The starting design is a 121-residue nanobody that sits against a helix and a strand of its target, a Tse2 ADP-ribosyltransferase toxin domain-containing protein from Burkholderiales. All structures and binding outcomes here are computer predictions, not measurements.

Target: MTNELKRIYEREGKTPRYFDDEVPCELFRGQHPDEYKAQQFLLQPHPGYTRTNQQTGQTVTRLADVKVVERNGEQFVLGCRCTSGEYRGLSTFDKPVSWFKPSWFNFSIAAGTKLPPGLAVTKDGYNRMRNATHYTIAPKDDMPLGLFLQTLKVLADQARFIGK

Starting nanobody: QVQLVESGGRLVQTGGSLRLSCAASGDITSDYILGWFRQAPGKEREFVAAISLGTGRTYYADSVAGRFTISRDNAKNTVALQMNSLKPEDTAIYYCAAFAIRYGRITEIYWGQGTQVTVSS

Backbone model:
């Protein structure tokens, strides 16, 4: 499912506009209550998974939040300037998730928050079903996985709890 | 919410031909790519062919190029896979798949339940 999806992405995908200095507008991300027991915003990439709709029997694969590749024995996360079209990142919206995930807690990162070095925010486009614009927090360029995760923690510490 | 229903899988002889069909329903927009993957026992699911609903571009795995043809039916959101010159190596469960490239990435792939193709010697 790997190299052929890359070819499709190269022909069908578009490089999004990115911001690498400051968060361009207030961004919201939801967190499941089960993950908030320590009262901490966890800005972490989620692994992929496959689920089955019990009513239809149809399966859906959700791809991992980030693409990880190995280079010389070290793991790297692909950045948003990657030309392969395999770029991914952590989803946010310019509106709270309350309207489609009413039991989840919302956290926000204020407009103008300084991005830690190595991160970027891409403006991805309007989501009609959610009536909100999607933004992605991603590595600017390919970077070591460990450094990316630590850098996300720095950004997460600047988030504010909004509630449901 | 995308739903996919495959049909057409059966037993065929080496050198034979077979046509698979997939009906897609639900919230399918022009930014979707519809296609086929296959999975043989003990192997990972592998890409076979795809067509972009927006651009009409077709994509093929190297192992099937020249033998298989993906096409979009005049009926909306229906795709077909014409499989010619079938080999025993083509034996697998074939899954219809749908995904969109949105927000600079592919986030979800919807799968059909699969249809068995068996190519006998």

Residues are numbered sequentially along each chain, without an antibody numbering scheme. The nanobody's F47, F99 and I101 cover the target's N-terminal helix around I8, while CDR2 residues S52, T55, R57 and Y59 surround target E12. Nanobody residues 107 to 111 pair backbone to backbone with target T59, T61 and L63, and CDR3's Y103 and R105 reach toward target H134 and T136. This design is the first baseline, and a mutant replaces the baseline only by beating it.

## Mutant 1: I101A/G104F

The outcome of I101A/G104F is a predicted loss of binding. Alanine at 101 gives up isoleucine's packing on target I8 and Y9. F104 keeps glycine's backbone hydrogen bond to Y9 and adds contact with target K14 and D124. The lost helix packing may outweigh that addition, though the pair leaves the cause open.

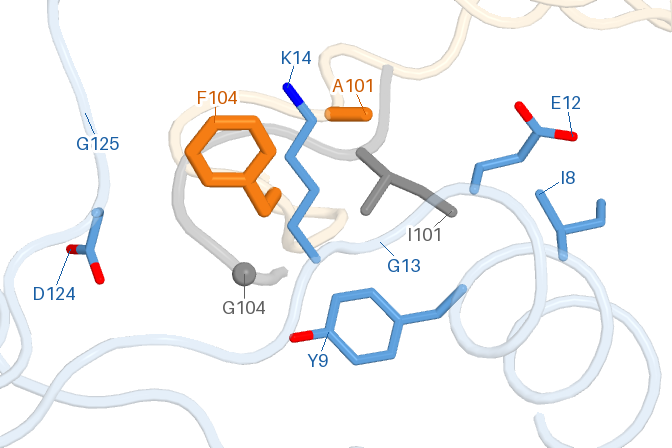
G104F and I101A near target I8, Y9, K14 and D124, with old side chains in gray, new ones in orange and target residues in blue. Here and below, any dashes link polar atoms that lie close in one sampled model; the text goes by what most predictions agree on, which may be fewer bonds.

## Mutant 2: F99Y/G104N

F99Y/G104N has essentially no effect on predicted binding. Y99 still touches target L5 but leaves I8, which the nanobody's I33 picks up. N104 retains the bond to target Y9, a backbone interaction that needs no particular side chain. The baseline stays.

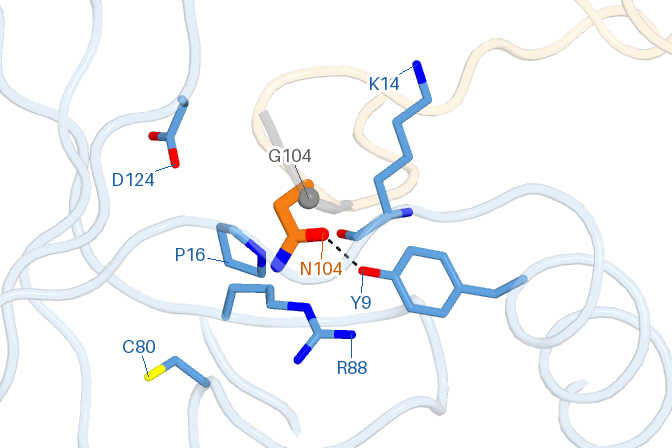
G104N beside target Y9, K14 and D124.

## Mutant 3: T29S/Y103F

In the model, T29S/Y103F appears neutral. Position 29 in CDR1 makes no lasting target contact either way. F103 loses the hydrogen bond to target N127 but still packs on D124, N127 and H134, suggesting that the ring matters more than its hydroxyl. Neither mutation is kept.

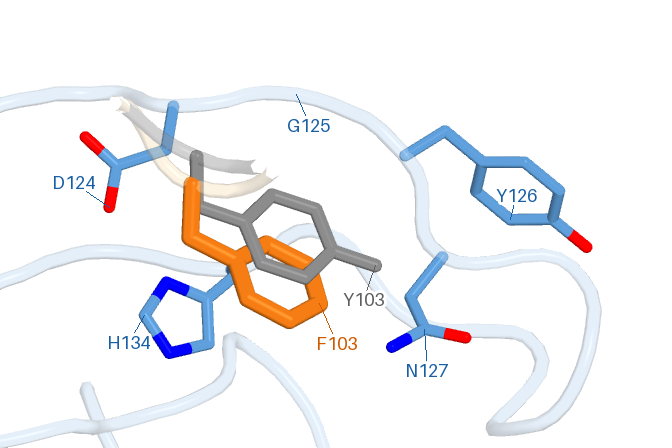
Y103F among target D124, N127 and H134.

## Mutant 4: I101M/T107Y

The outcome of I101M/T107Y is a predicted gain in binding. M101 trades packing on target I8 and Y9 for a glancing touch on E12, and Y107 keeps threonine's backbone pairing with target L63. These contacts don't explain the gain or show which mutation supplies it. Both enter the baseline.

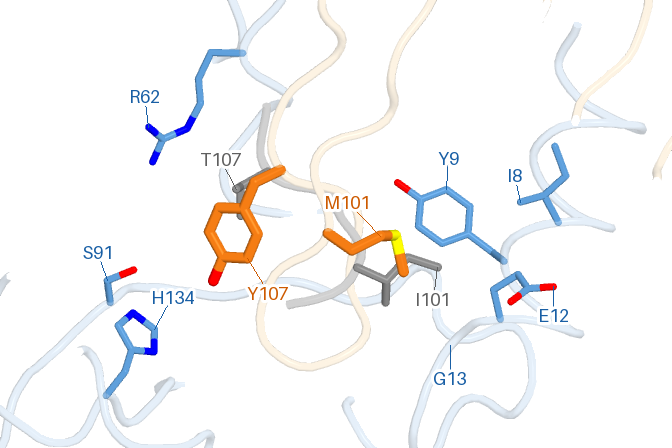
T107Y and I101M with target I8, Y9, E12 and R62.

## Mutant 5: Y103F/R105Y

Y103F/R105Y weakens modelled binding. In the baseline, R105 forms a salt bridge with target D124 and hydrogen bonds to Y87 and T136. The uncharged Y105 only grazes this patch, and residue 103 leaves its site by target H134 for K14. Since Y103F was tolerated in mutant 3, losing the arginine is the likelier cause.

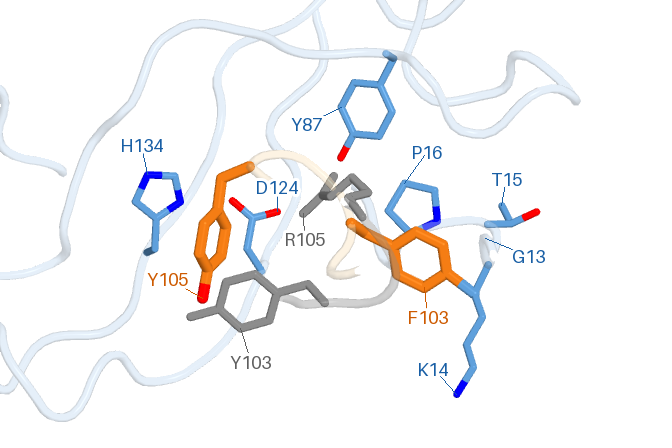
R105Y and Y103F near target K14, Y87, D124 and H134, with the old binder laid onto the new pose.

## Mutant 6: S52D

S52D appears to compromise predicted binding. Serine's hydrogen bond to target E12 disappears, as do the hydrogen bonds from nanobody T55 and Y59 and the packing from I33 on that same glutamate. Placing one negative charge beside another probably unsettles the whole cluster.

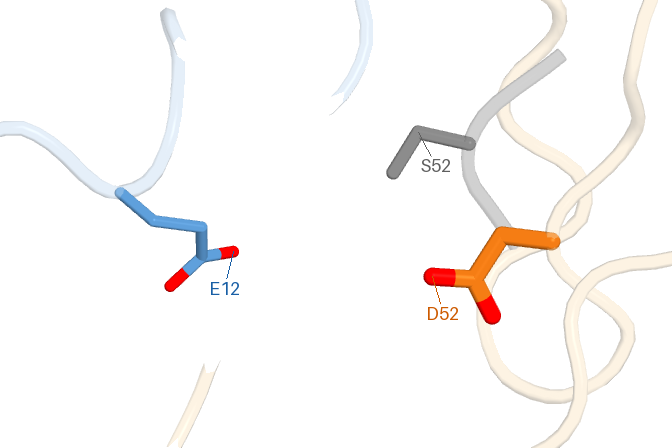
S52D next to target E12.

## Mutant 7: Y110E

The outcome of Y110E is a large loss of predicted binding. Tyrosine rests on target V60, whereas glutamate finds no stable partner. The nanobody shifts, losing the links from its Y60 to target R7 and its E108 to target R51. A carboxylate is probably a poor cover for a nonpolar valine.

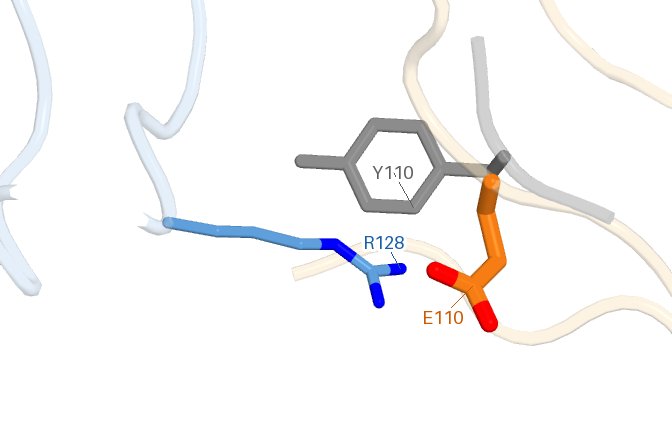
Y110E and target R128, with the old binder laid onto the new pose.

## Mutant 8: E108D

E108D improves modelled binding. The acid still packs on target V60 and R62, but its salt bridge moves from target R51 to R62. The shorter side chain may hold its charge better against the paired strand, even though nanobody R102 now sits near the like-charged R62. D108 joins the baseline.

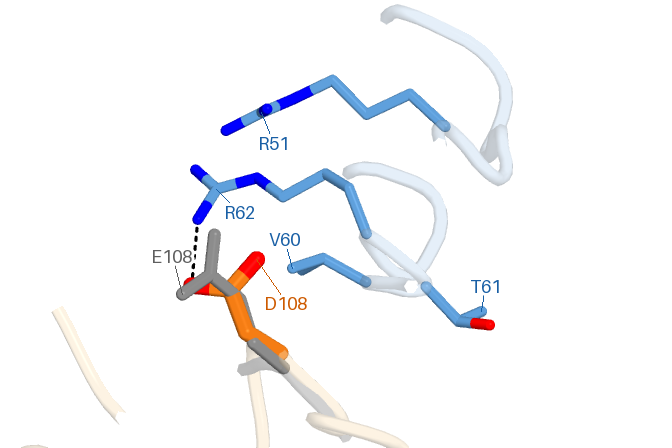
E108D with target R51, V60 and R62.

## Mutant 9: S52K/Y110H

In the model, S52K/Y110H appears to boost binding. K52 replaces serine's hydrogen bond with a salt bridge and packing against target E12, while H110 keeps a ring on target V60. Nanobody M101 gains contact with target Y9, although nanobody T55 lets go of E12. Charge complementarity at 52 would fit the S52D result, but this pair cannot assign the credit. Both mutations carry forward.

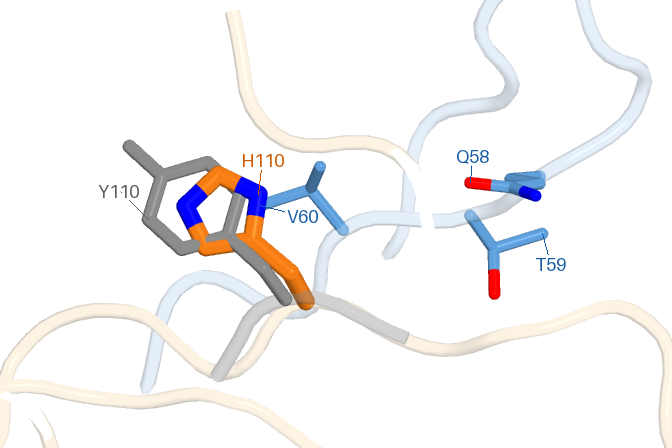
Y110H beside target Q58, T59 and V60.

## Mutant 10: Y103Q/H110T

The outcome of Y103Q/H110T is a loss of computed binding. Q103 still touches target D124 and H134 but loses G125 and the hydrogen bond to N127. T110 packs on target Q58 as well as V60. Both positions give up a flat ring, and either change could be responsible.

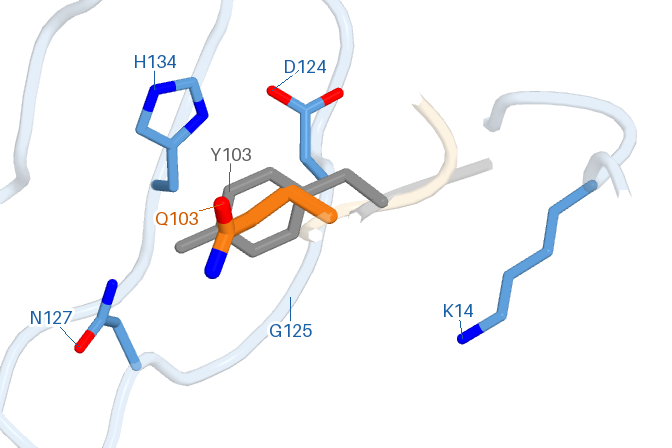
Y103Q near target D124, G125, N127 and H134.

## Mutant 11: D108E

D108E weakens predicted binding. The restored glutamate forms salt bridges with both target R51 and R62, which looks attractive, but nanobody M101 loses target Y9 and W111 loses target V60. The longer acid may disturb the surrounding fit. As in mutant 8, aspartate comes out ahead.

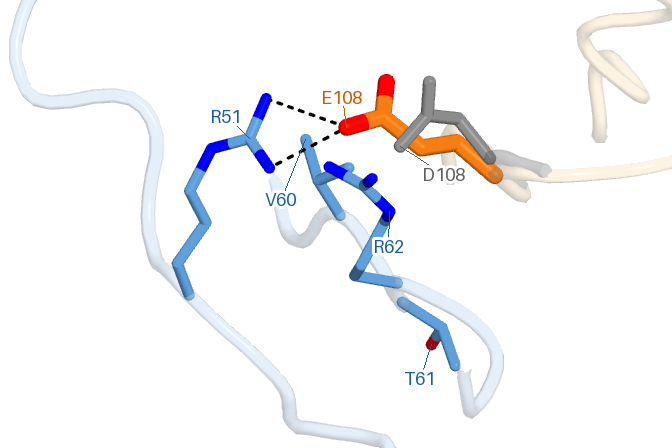
D108E with target R51, V60 and R62.

## Mutant 12: R57T/I109L

R57T/I109L appears to compromise modelled binding severely. The mutant has no reliable placement on the target, so its contacts cannot be read. In the baseline, R57 forms a salt bridge with target E12, while I109 packs on target M1 and pairs with T61. Threonine removes the charge, and leucine favors strands less than isoleucine does, so either could contribute.

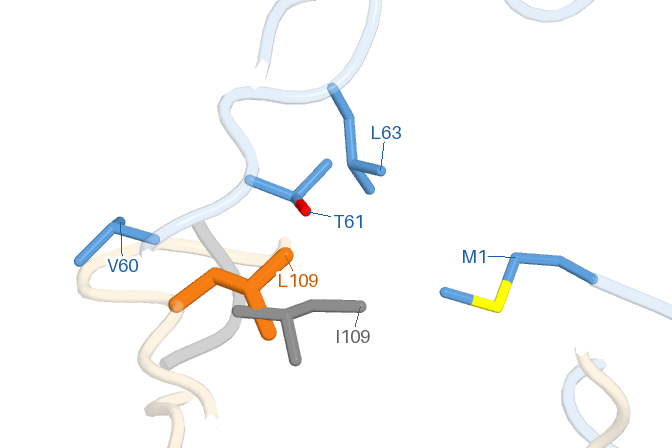
I109L near target M1, T61 and L63, with the mutant laid onto the earlier design's pose.

## Mutant 13: M101L

The outcome of M101L is no real change in predicted binding. Leucine packs on target Y9 and E12 just as methionine does, although nanobody I109 and W111 lose touch with target M1. Either medium-sized hydrophobic side chain seems to suit this spot, and M101 stays.

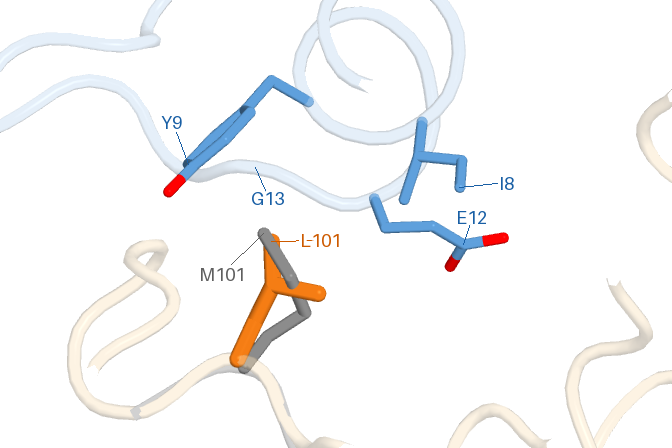
M101L against target Y9 and E12.

## Mutant 14: D108E/H110Y

D108E/H110Y weakens computed binding. E108 packs on target V60 and R62 but lacks aspartate's salt bridge to R62, while Y110 covers V60 as histidine does. Nanobody F99 and M101 also lose target I8 and Y9, respectively. D108E is unfavorable by itself, so this says little about tyrosine versus histidine.

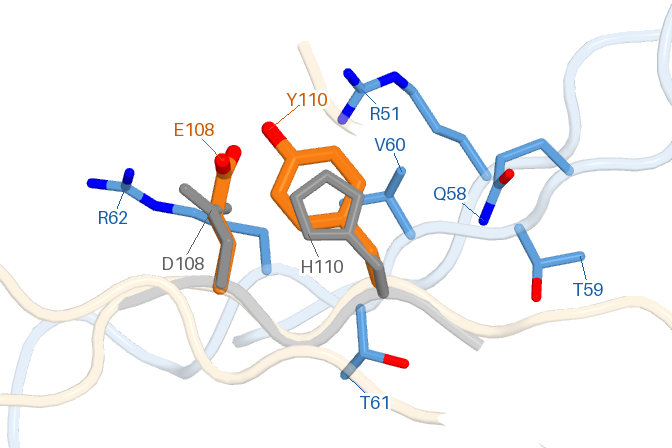
D108E and H110Y along target V60, T61 and R62.

## Mutant 15: Y103G

Y103G appears to compromise predicted binding. Glycine makes a backbone hydrogen bond to target Y87 but surrenders tyrosine's packing on D124, G125 and H134 and its bond to N127. This single mutation supports the idea that the ring helps anchor CDR3.

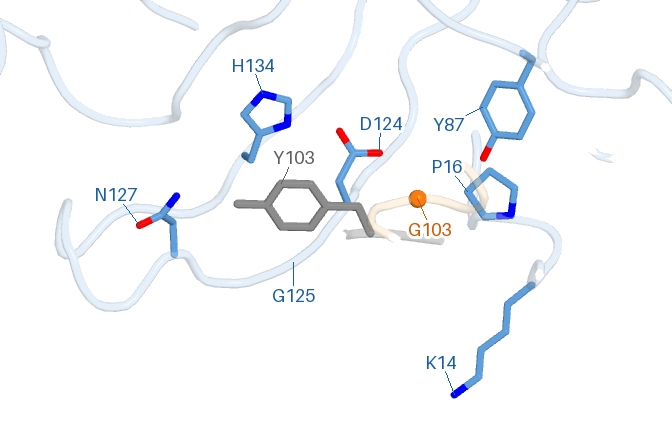
Y103G with target Y87, D124, N127 and H134.

## Mutant 16: M101R/Y103L

The outcome of M101R/Y103L is a large loss of predicted binding. The model cannot settle on a dependable pose. Arginine brings charge to a position that packs on target Y9 and E12, and leucine removes the ring beside target H134. Both are plausible causes, and neither is isolated.

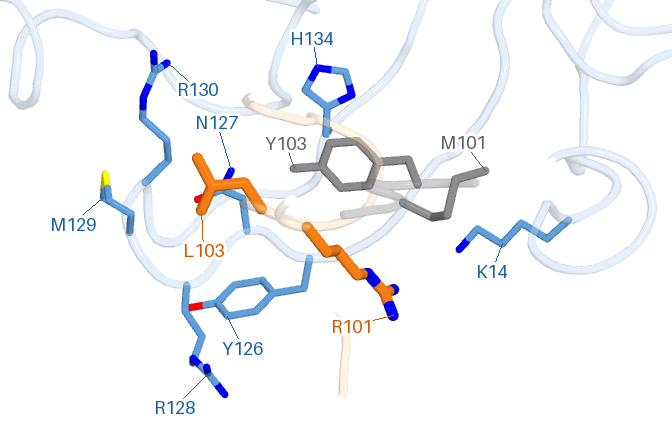
Y103L and M101R near target K14, N127 and H134, with the mutant laid onto the earlier design's pose.

## What this target wants

The best design is mutant 9, which carries S52K/I101M/T107Y/E108D/Y110H. It has a confidently modelled interface and far better predicted binding than the start.

Final nanobody: QVQLVESGGRLVQTGGSLRLSCAASGDITSDYILGWFRQAPGKEREFVAAIKLGTGRTYYADSVAGRFTISRDNAKNTVALQMNSLKPEDTAIYYCAAFAMRYGRIYDIHWGQGTQVTVSS

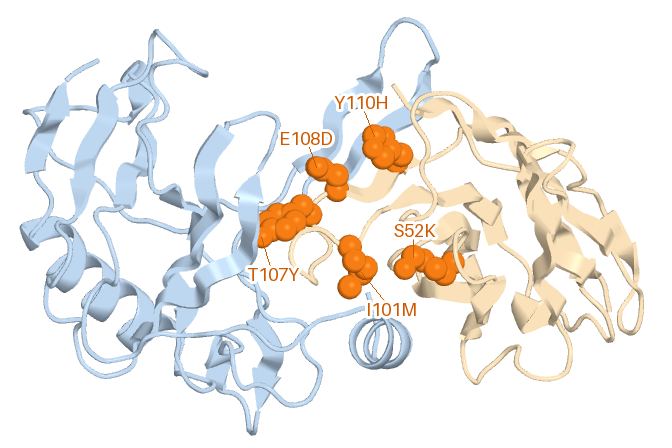
The final complex, with the target in pale blue, the nanobody in pale orange and side chains that differ from the start as orange spheres.

At the helix, the predictions favor positive charges and hydrogen bond donors around target E12, supplied by nanobody K52, R57 and Y59, and they disfavor an acid at 52. Nonpolar side chains cover the rest of the helix face, with nanobody F47 and F99 on target I8 and methionine or leucine at 101 on target Y9.

Along the strand, the favored design keeps the backbone pairing of nanobody Y107, I109 and W111, with a short aspartate at 108 facing target R62 and a ring at 110 over target V60. Glutamate is best avoided at both 108 and 110.

Near target D124 and H134, the predictions favor an aromatic ring at nanobody position 103 and probably arginine at 105. Every mutant that removes either one fares worse in the model, although only Y103G tests such a loss alone.